Q: The target is a DUF1579 domain-containing protein from Portibacter, with this sequence: MACGEKTTEAETPKKTTNQGTELSELDWMLGKWKREDTGELALWSKKENSYFGGMKVTLNNKEQAVIQGVLALEGRKDGIFFSTKEKGQRNANRVEYKMSNTNFDAPKFTNPNQSYPKHISYMKIGNDKIKVEETGVGGKGTSYYFVREI

The starting binder is a nanobody, numbered sequentially along its chain: QVQLQESGGGLVQAGGSLRLSCAASERIFSRHSMGWFRQAPGREREFLAQIMWSGGSTYYAESVKDRTTISRDNAKNTVYLEMNNLNADDTGIYFCAAASGEFPVEESDYSYWGQGTQVTVSS

Predicted starting complex, target first:
Amino acid sequence: MACGEKTTEAETPKKTTNQGTELSELDWMLGKWKREDTGELALWSKKENSYFGGMKVTLNNKEQAVIQGVLALEGRKDGIFFSTKEKGQRNANRVEYKMSNTNFDAPKFTNPNQSYPKHISYMKIGNDKIKVEETGVGGKGTSYYFVREI
Amino acid sequence: QVQLQESGGGLVQAGGSLRLSCAASERIFSRHSMGWFRQAPGREREFLAQIMWSGGSTYYAESVKDRTTISRDNAKNTVYLEMNNLNADDTGIYFCAAASGEFPVEESDYSYWGQGTQVTVSS
Repeated sequence: MACGEKTTEAETPKKTTNQGTELSELDWMLGKWKREDTGELALWSKKENSYFGGMKVTLNNKEQAVIQGVLALEGRKDGIFFSTKEKGQRNANRVEYKMSNTNFDAPKFTNPNQSYPKHISYMKIGNDKIKVEETGVGGKGTSYYFVREI
Repeated sequence: QVQLQESGGGLVQAGGSLRLSCAASERIFSRHSMGWFRQAPGREREFLAQIMWSGGSTYYAESVKDRTTISRDNAKNTVYLEMNNLNADDTGIYFCAAASGEFPVEESDYSYWGQGTQVTVSS
């Protein structure tokens, strides 16, 4: 079904052959988002059907937009992965979370090796608003909202 | 054919300022976000600033945010980088680059690169 040659190659549902999982169910995450409580921006763009690239941006006291980190969503054969890398930390490694549920309107990403956040979920509230929940061991955590910009 | 050409490099005194220009072909300028990068000897190339083709929004690296401005002149198809209060760590080759797509987020999103212009800061 996934990889390999098939005699019936006309079938259009041919999807994941030897390629990563397509992210079309997450297209709603694309665009420019502003965090309501801090004003931090998250910008997401589609680089490939199986890869979204993003960045976190803050405004300084001169209203310059300063890049604080890089984000990624990647569809692989074994799942969908979310990752972050902070640019303000020396030699920061990319932290990677695997999608641990099946709800594409509220994807939840988990890294069992992290204490906090261990889980990050993005809940689509509509086309223009996202609720983010970050939780750790025991389900304790915080939440905040992004509102779509322009 | 040259699609991006930097100019304005050279020797600058510490504490001084630089203003670099990047002339772009009309095809690139009208549909690409533009960025500036630099590479010091023995170090990785680093992002400095970018300006989006749609809306003209600007984005900066943390390390240079307080003393750096990127701007564009649509009539001249030119992007500028101004940087003040230079020091020896600012010595390097400065590159102009262009990226298609909505938001360039990584260096690999930039498909067109100038040849670079040398900036040397004397102390």

A: None of these binders has been made or tested, so every structure and binding effect here is a prediction.

Q: The first candidate changes binder Thr58 to Leu and Asp109 to Thr. Thr58, in CDR2, grazes target Ala65, while Asp109, in CDR3, forms a salt bridge with target Lys47. True or false: it is predicted to bind less tightly than the starting design.

A: True, far less tightly, with no reliable pose. Threonine cannot replace the charge that pairs with Lys47, but either mutation could be responsible. The starting design remains the incumbent.

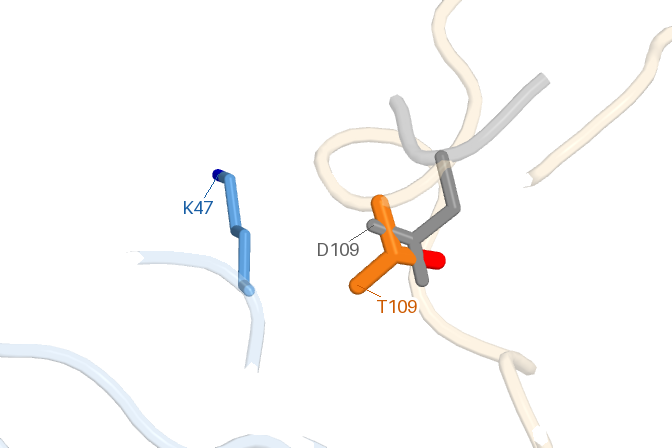
Binder Asp109 to Thr beside target Lys47, with the old side chain gray, the new one orange and target residues blue. Throughout, dashed lines are the polar contacts of just the one model drawn; only those that persist from model to model count as bonds in the text.

Q: Next come binder Tyr59 to Phe and Glu106 to Leu. Tyr59, in CDR2, rests on target Met55, Val57, Ala65 and Ile67; Glu106, in CDR3, hydrogen-bonds to target Tyr51 and touches Val70. I'm curious whether the modelled grip is firmer than the incumbent's.

A: No, it is less firm, and the binder shifts. Phe59 keeps the old contacts and adds target Leu43, while Leu106 keeps Val70 but loses the hydrogen bond. Removing polar groups may cost more than the added packing returns.

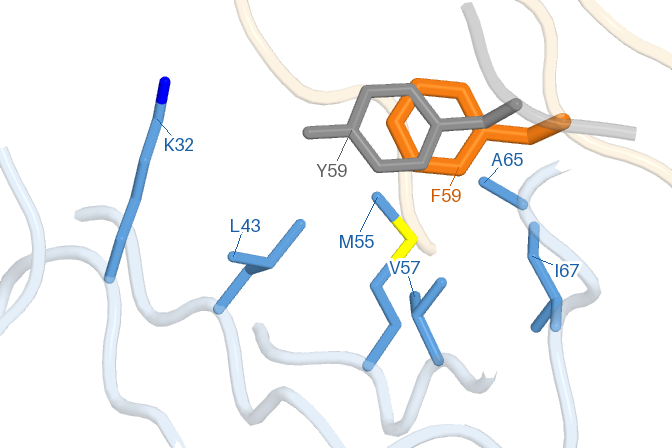
Binder Tyr59 to Phe among target Leu43, Met55, Val57, Ala65 and Ile67.

Q: Binder Glu102, in CDR3, only brushes target Trp44 and Ser45. Does Glu102 to Asp, with Asp109 to Tyr at the Lys47 salt bridge, improve predicted affinity?

A: No, it drops. Asp102 has no lasting contact, and Tyr109 lies against target Lys47 and Gly53 without a salt bridge. The pose moves, costing binder Phe103 its backbone hydrogen bond to Lys47 and bringing binder Arg43 near the like-charged target Arg90. Any of these could contribute.

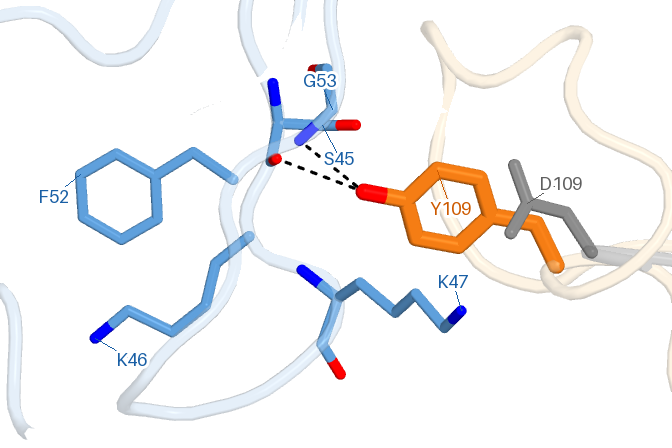
Binder Asp109 to Tyr near target Ser45, Lys47 and Gly53.

Q: Binder Phe103, in CDR3, lies against target Leu43, Trp44 and Ser45. True or false: Phe103 to Ile, together with Thr58 to Tyr beside target Ala65, weakens predicted binding.

A: True, greatly, and no dependable pose emerges. Branched isoleucine may cover that surface poorly compared with a flat ring, though the bulky Tyr58 could also interfere.

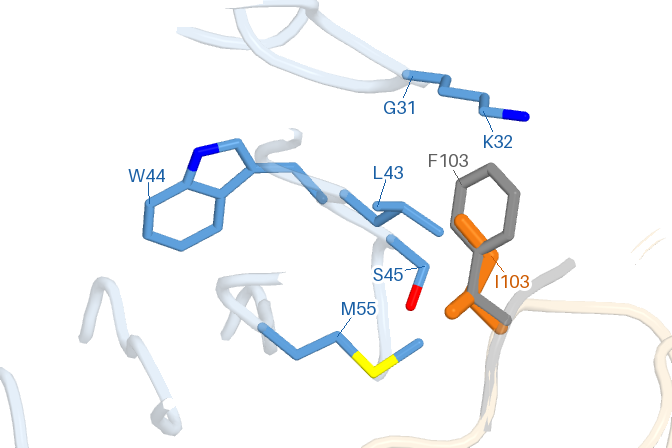
Binder Phe103 to Ile near target Leu43, Trp44 and Ser45.

Q: What about binder Phe103 to Asp alone, at that same patch? Is the target expected to be held more firmly?

A: No, far less firmly, without a credible pose. This isolates position 103, and suggests that a small charged group cannot stand in for a ring against a partly nonpolar surface.

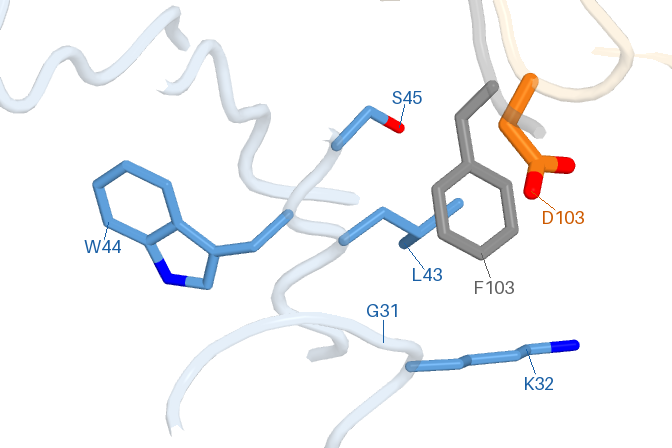
Binder Phe103 to Asp near target Lys32, Leu43, Trp44 and Ser45.

Q: Tell me whether predicted affinity improves with binder Tyr59 to Leu, on the patch around target Met55, plus Asp109 to Gln, opposite target Lys47.

A: No, it falls steeply, and the complex cannot be placed with confidence. An aromatic ring and a negative charge disappear together, so this candidate cannot separate their effects.

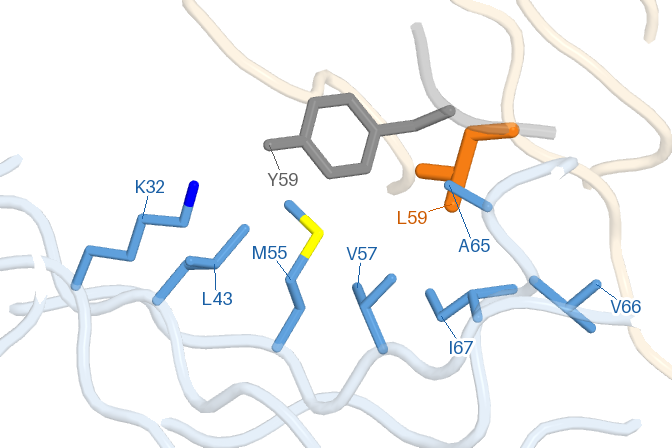
Binder Tyr59 to Leu beside target Met55, Val57, Ala65 and Ile67.

Q: Take binder Tyr59 to Leu by itself, replacing the ring on that patch. True or false: modelled binding is looser than the incumbent's.

A: True, much looser, again with no reliable pose. This mutation is enough to explain the previous result. Being hydrophobic seems insufficient here, perhaps because leucine lacks the reach and flat face to span the patch.

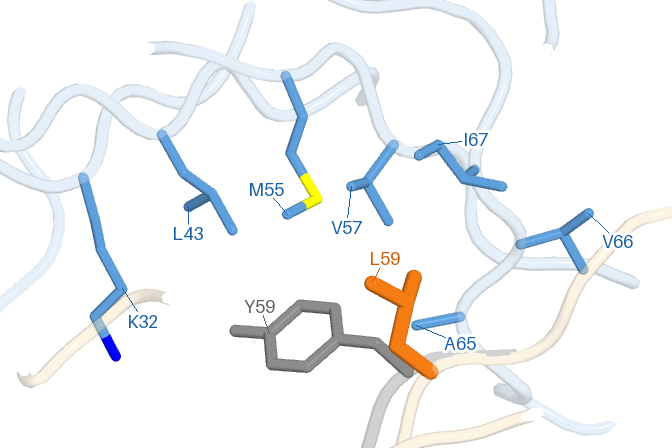
Binder Tyr59 to Leu alone, near target Leu43, Met55, Val57 and Ile67.

Q: Now binder Tyr59 to Trp, over target Met55 and Ile67, comes with Phe103 to Leu, beside target Trp44. I'm curious whether the predicted hold is firmer.

A: No, it is far weaker, and no pose is trustworthy. Tryptophan may be too wide for position 59, or the ring at 103 may be missed, or both.

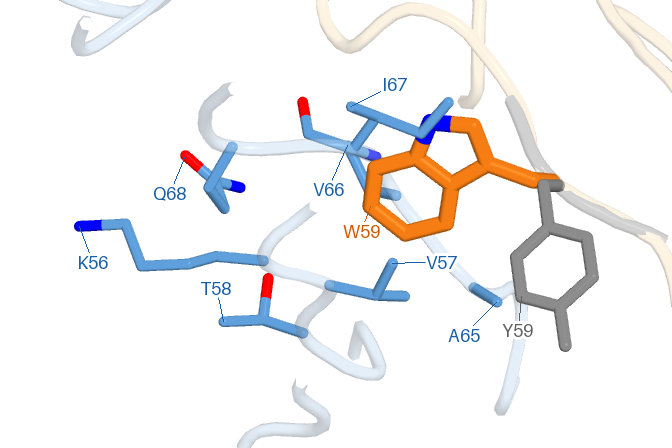
Binder Tyr59 to Trp, laid onto the incumbent's pose, near target Val57, Ala65 and Ile67.

Q: Does pairing binder Thr58 to Leu, at the edge of target Ala65, with Tyr59 to Phe, on the neighbouring hydrophobic patch, raise computed affinity?

A: No, it drops, and the pose shifts. Leu58 still only skims Ala65, and Phe59 again adds target Leu43. Both Phe59 candidates move and lose ground, hinting that tyrosine's hydroxyl matters, though each carries a second mutation.

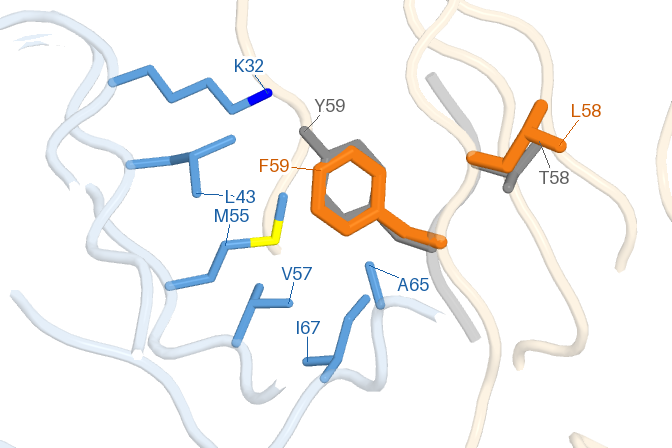
Binder Tyr59 to Phe and Thr58 to Leu, near target Leu43, Met55, Ala65 and Ile67.

Q: Binder Val105, in CDR3, sits against target Gly53, Gly54 and Met55. True or false: Val105 to Pro, with Phe103 to Leu beside target Trp44, loosens predicted binding.

A: True, by a wide margin, leaving no convincing pose. Proline restricts the backbone and could reshape the loop, while leucine again removes the ring at 103.

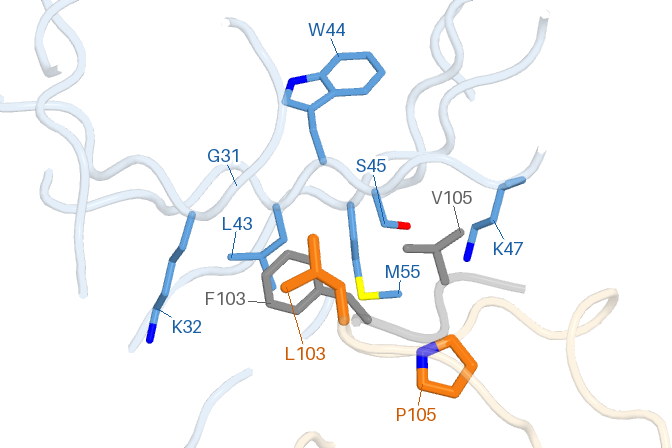
Binder Phe103 to Leu and Val105 to Pro, near target Leu43, Trp44 and Met55.

Q: The next candidate has binder Phe103 to Trp, at the Leu43 and Trp44 patch, and Ser108 to Arg, at a CDR3 position with no lasting target contact. Is the modelled complex held more firmly?

A: Yes, far more firmly, and this becomes the incumbent. Trp103 keeps target Leu43, Trp44 and the backbone bond to Lys47, and reaches Gly31, Lys32 and Met55. Arg108 lies on target Tyr51 and forms a salt bridge with Glu74. Binder Glu102 gains backbone hydrogen bonds with target Ser45 and Lys47, although binder Asp109 loses its salt bridge. The broader ring and the new charge pair both plausibly help.

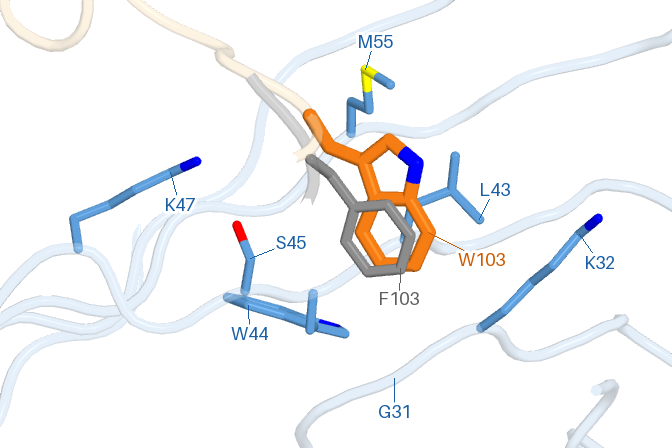
Binder Phe103 to Trp among target Gly31, Lys32, Leu43, Trp44 and Met55.

Q: In this incumbent, binder Trp103 covers that wider patch and Val105 touches target Gly53, Gly54 and Val70. Do Trp103 to Tyr and Val105 to Leu improve predicted affinity?

A: No, it drops sharply. Tyr103 retains only target Leu43 and the backbone bond to Lys47, while Leu105 trades Val70 for Met55. The lost coverage suggests that tryptophan's size matters, though Leu105 may share the blame.

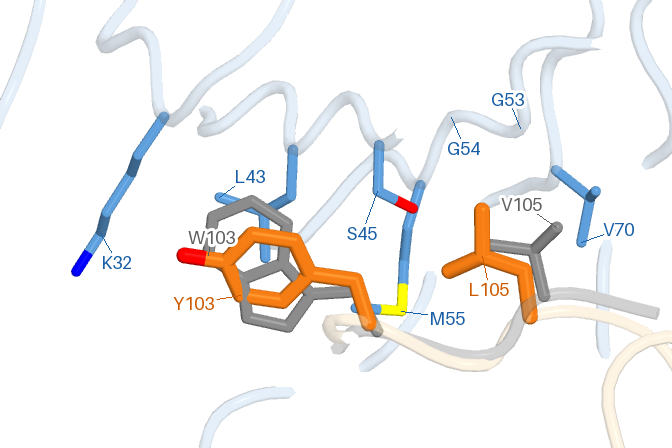
Binder Trp103 to Tyr and Val105 to Leu, near target Leu43, Gly54, Met55 and Val70.

Q: Binder Tyr59 now touches target Leu43 as well as its original patch, and Glu106 forms salt bridges with target Lys85 and Arg94. True or false: Tyr59 to Arg with Glu106 to Met weakens computed binding.

A: True, severely, and no reliable pose remains. Arginine brings charge to a hydrophobic patch, and methionine removes the partner of two positive residues. Either could be costly.

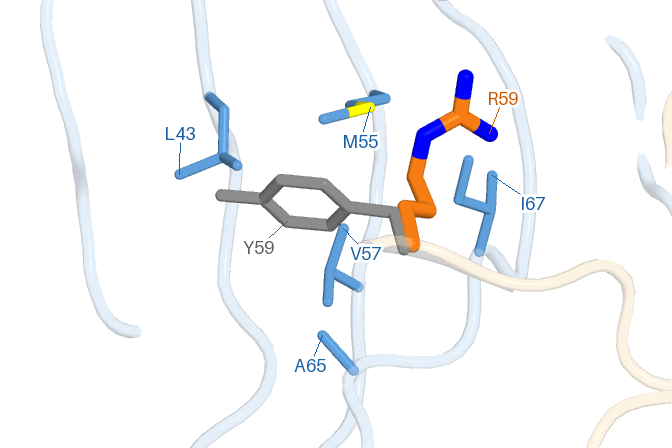
Binder Tyr59 to Arg, laid onto the incumbent's pose, near target Leu43, Met55, Val57 and Ile67.

Q: I'm curious about binder Val105 to Ile, by target Gly53, Gly54 and Val70, with Asp109 to Asn, where the aspartate rests against target Lys47. Is the predicted grip firmer?

A: No, much less firm. Ile105 adds target Met55, but Asn109 only grazes Lys47 and Tyr51. The negative charge may matter even without a salt bridge, or isoleucine may be too bulky so close to the target's backbone.

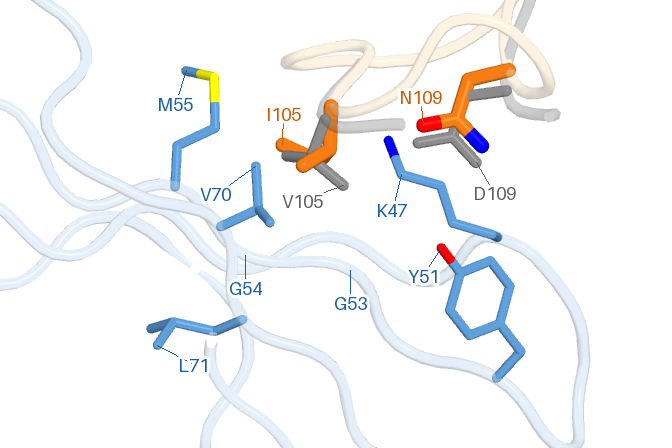
Binder Val105 to Ile and Asp109 to Asn, near target Lys47, Tyr51, Met55 and Val70.

Q: Neither binder Ser33, in CDR1, nor Met52, in CDR2, keeps contact with the target. Tell me whether Ser33 to Asn and Met52 to Glu improve modelled affinity.

A: Yes, it improves, making this the incumbent. Neither new residue settles against the target, so their own contacts don't explain it. Elsewhere, binder Glu44 pairs with target Lys85, binder Arg108 pairs with target Glu48, and binder Val105 leaves the two glycines and gains target Ile67. The effect may be indirect.

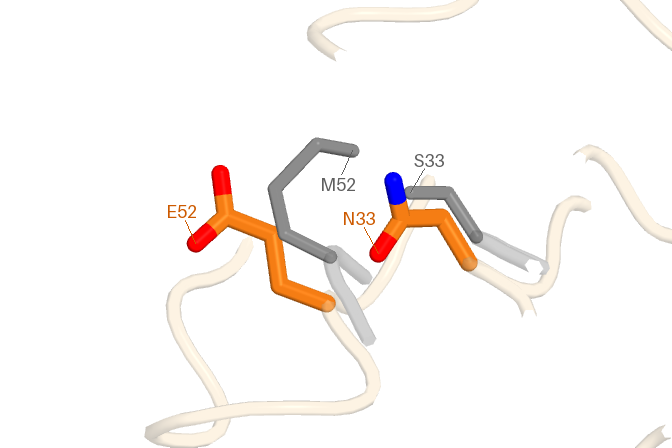
Binder Ser33 to Asn and Met52 to Glu, with no target residue close enough to draw.

Q: Binder Ser57, in CDR2, also has no stable contact. True or false: Ser57 to Phe is predicted to bind less tightly than the incumbent.

A: False; it binds more tightly in the prediction and takes over as incumbent. Phe57 lies along target Lys62, Glu63, Gln64 and Ala65. Binder Thr58 gains backbone-to-backbone hydrogen bonds with target Glu63 and Ala65, though binder Lys65 loses its bond to target Gln64. This single mutation earns the credit, probably because the ring steadies CDR2 against the target's loop and strand.

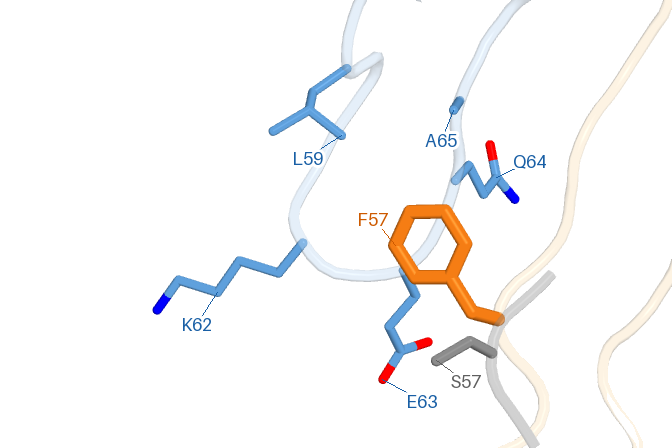
Binder Ser57 to Phe alongside target Lys62, Glu63, Gln64 and Ala65.

Q: Consider binder Phe57 to Trp on that stretch, with Arg108 to Ile, where the arginine pairs with target Glu48 and rests on Tyr51. Is the target expected to be bound more firmly?

A: No, less firmly. Trp57 gains target Leu59 but gives up Lys62 and Ala65, and Ile108 makes no lasting contact. Binder Thr58 also loses a hydrogen bond to target Glu63. The missing salt bridge is a likely cost, and the larger ring may fit less well.

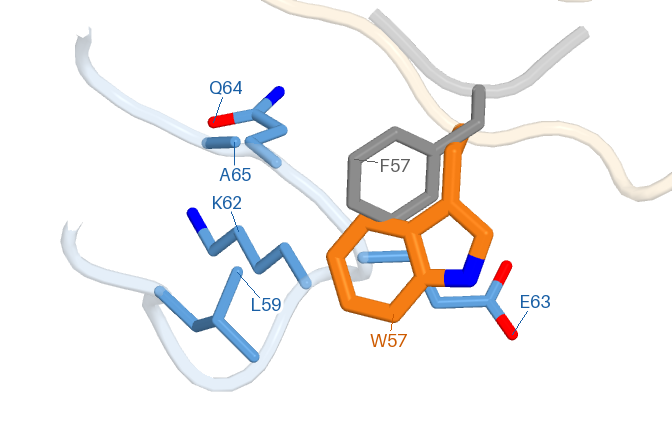
Binder Phe57 to Trp near target Leu59, Lys62, Glu63, Gln64 and Ala65.

Q: Binder Glu102 makes backbone hydrogen bonds with target Ser45 and Lys47, and Asp109 again has its salt bridge to Lys47. Do Glu102 to Asp and Asp109 to Ser raise predicted affinity?

A: No, it falls a long way. Asp102 hardly reaches either partner, and Ser109 offers Lys47 only a neutral hydrogen bond. Farther off, binder Phe57 and Thr58 lose some contacts too. Both the length at 102 and the charge at 109 may help seat the binder.

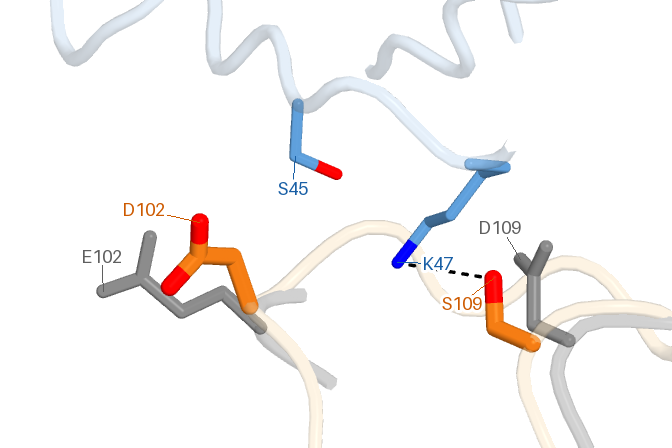
Binder Glu102 to Asp and Asp109 to Ser beside target Ser45 and Lys47.

Q: Which design is best overall?

A: The incumbent carrying Ser33 to Asn, Met52 to Glu, Ser57 to Phe, Phe103 to Trp and Ser108 to Arg. It is predicted to bind far better than the starting design, with a confidently modelled interface. Its sequence is: QVQLQESGGGLVQAGGSLRLSCAASERIFSRHNMGWFRQAPGREREFLAQIEWSGGFTYYAESVKDRTTISRDNAKNTVYLEMNNLNADDTGIYFCAAASGEWPVEERDYSYWGQGTQVTVSS

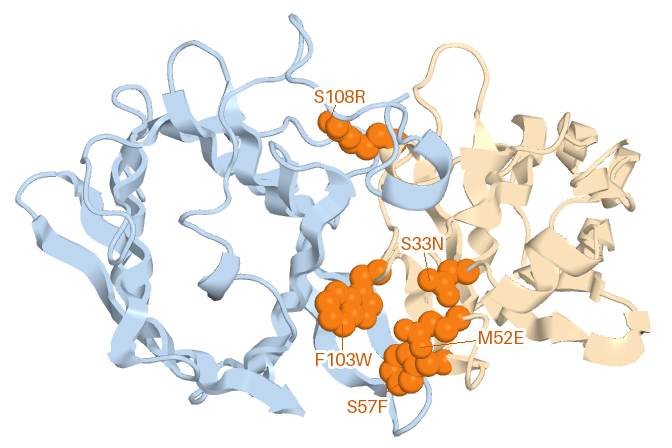
The final complex, with the target pale blue, the binder pale orange and side chains that differ from the start as orange spheres.

Q: What does this target want from a binder?

A: The predictions favor three aromatic anchors: binder Trp103 over target Leu43, Trp44 and Met55, binder Tyr59 over target Met55, Ala65 and Ile67, and binder Phe57 along target Lys62 to Ala65. Backbone hydrogen bonds from binder Thr58, Tyr60, Glu102 and Trp103 appear to hold these in register, with a compact Val105 against the hydrophobic surface.

Around them, the predictions favor complementary charges in CDR3: binder Asp109 for target Lys47, binder Arg108 for target Glu48, and binder Glu106 for target Arg94. Binder Asn33 and Glu52 are favored as a pair, for unclear reasons.

The clearest things to avoid are leucine at binder position 59 and aspartate at 103, each damaging on its own. Neutralizing the CDR3 charges, shortening Glu102, and replacing Thr58 or Val105 also look unfavorable, though that evidence comes only from paired mutations.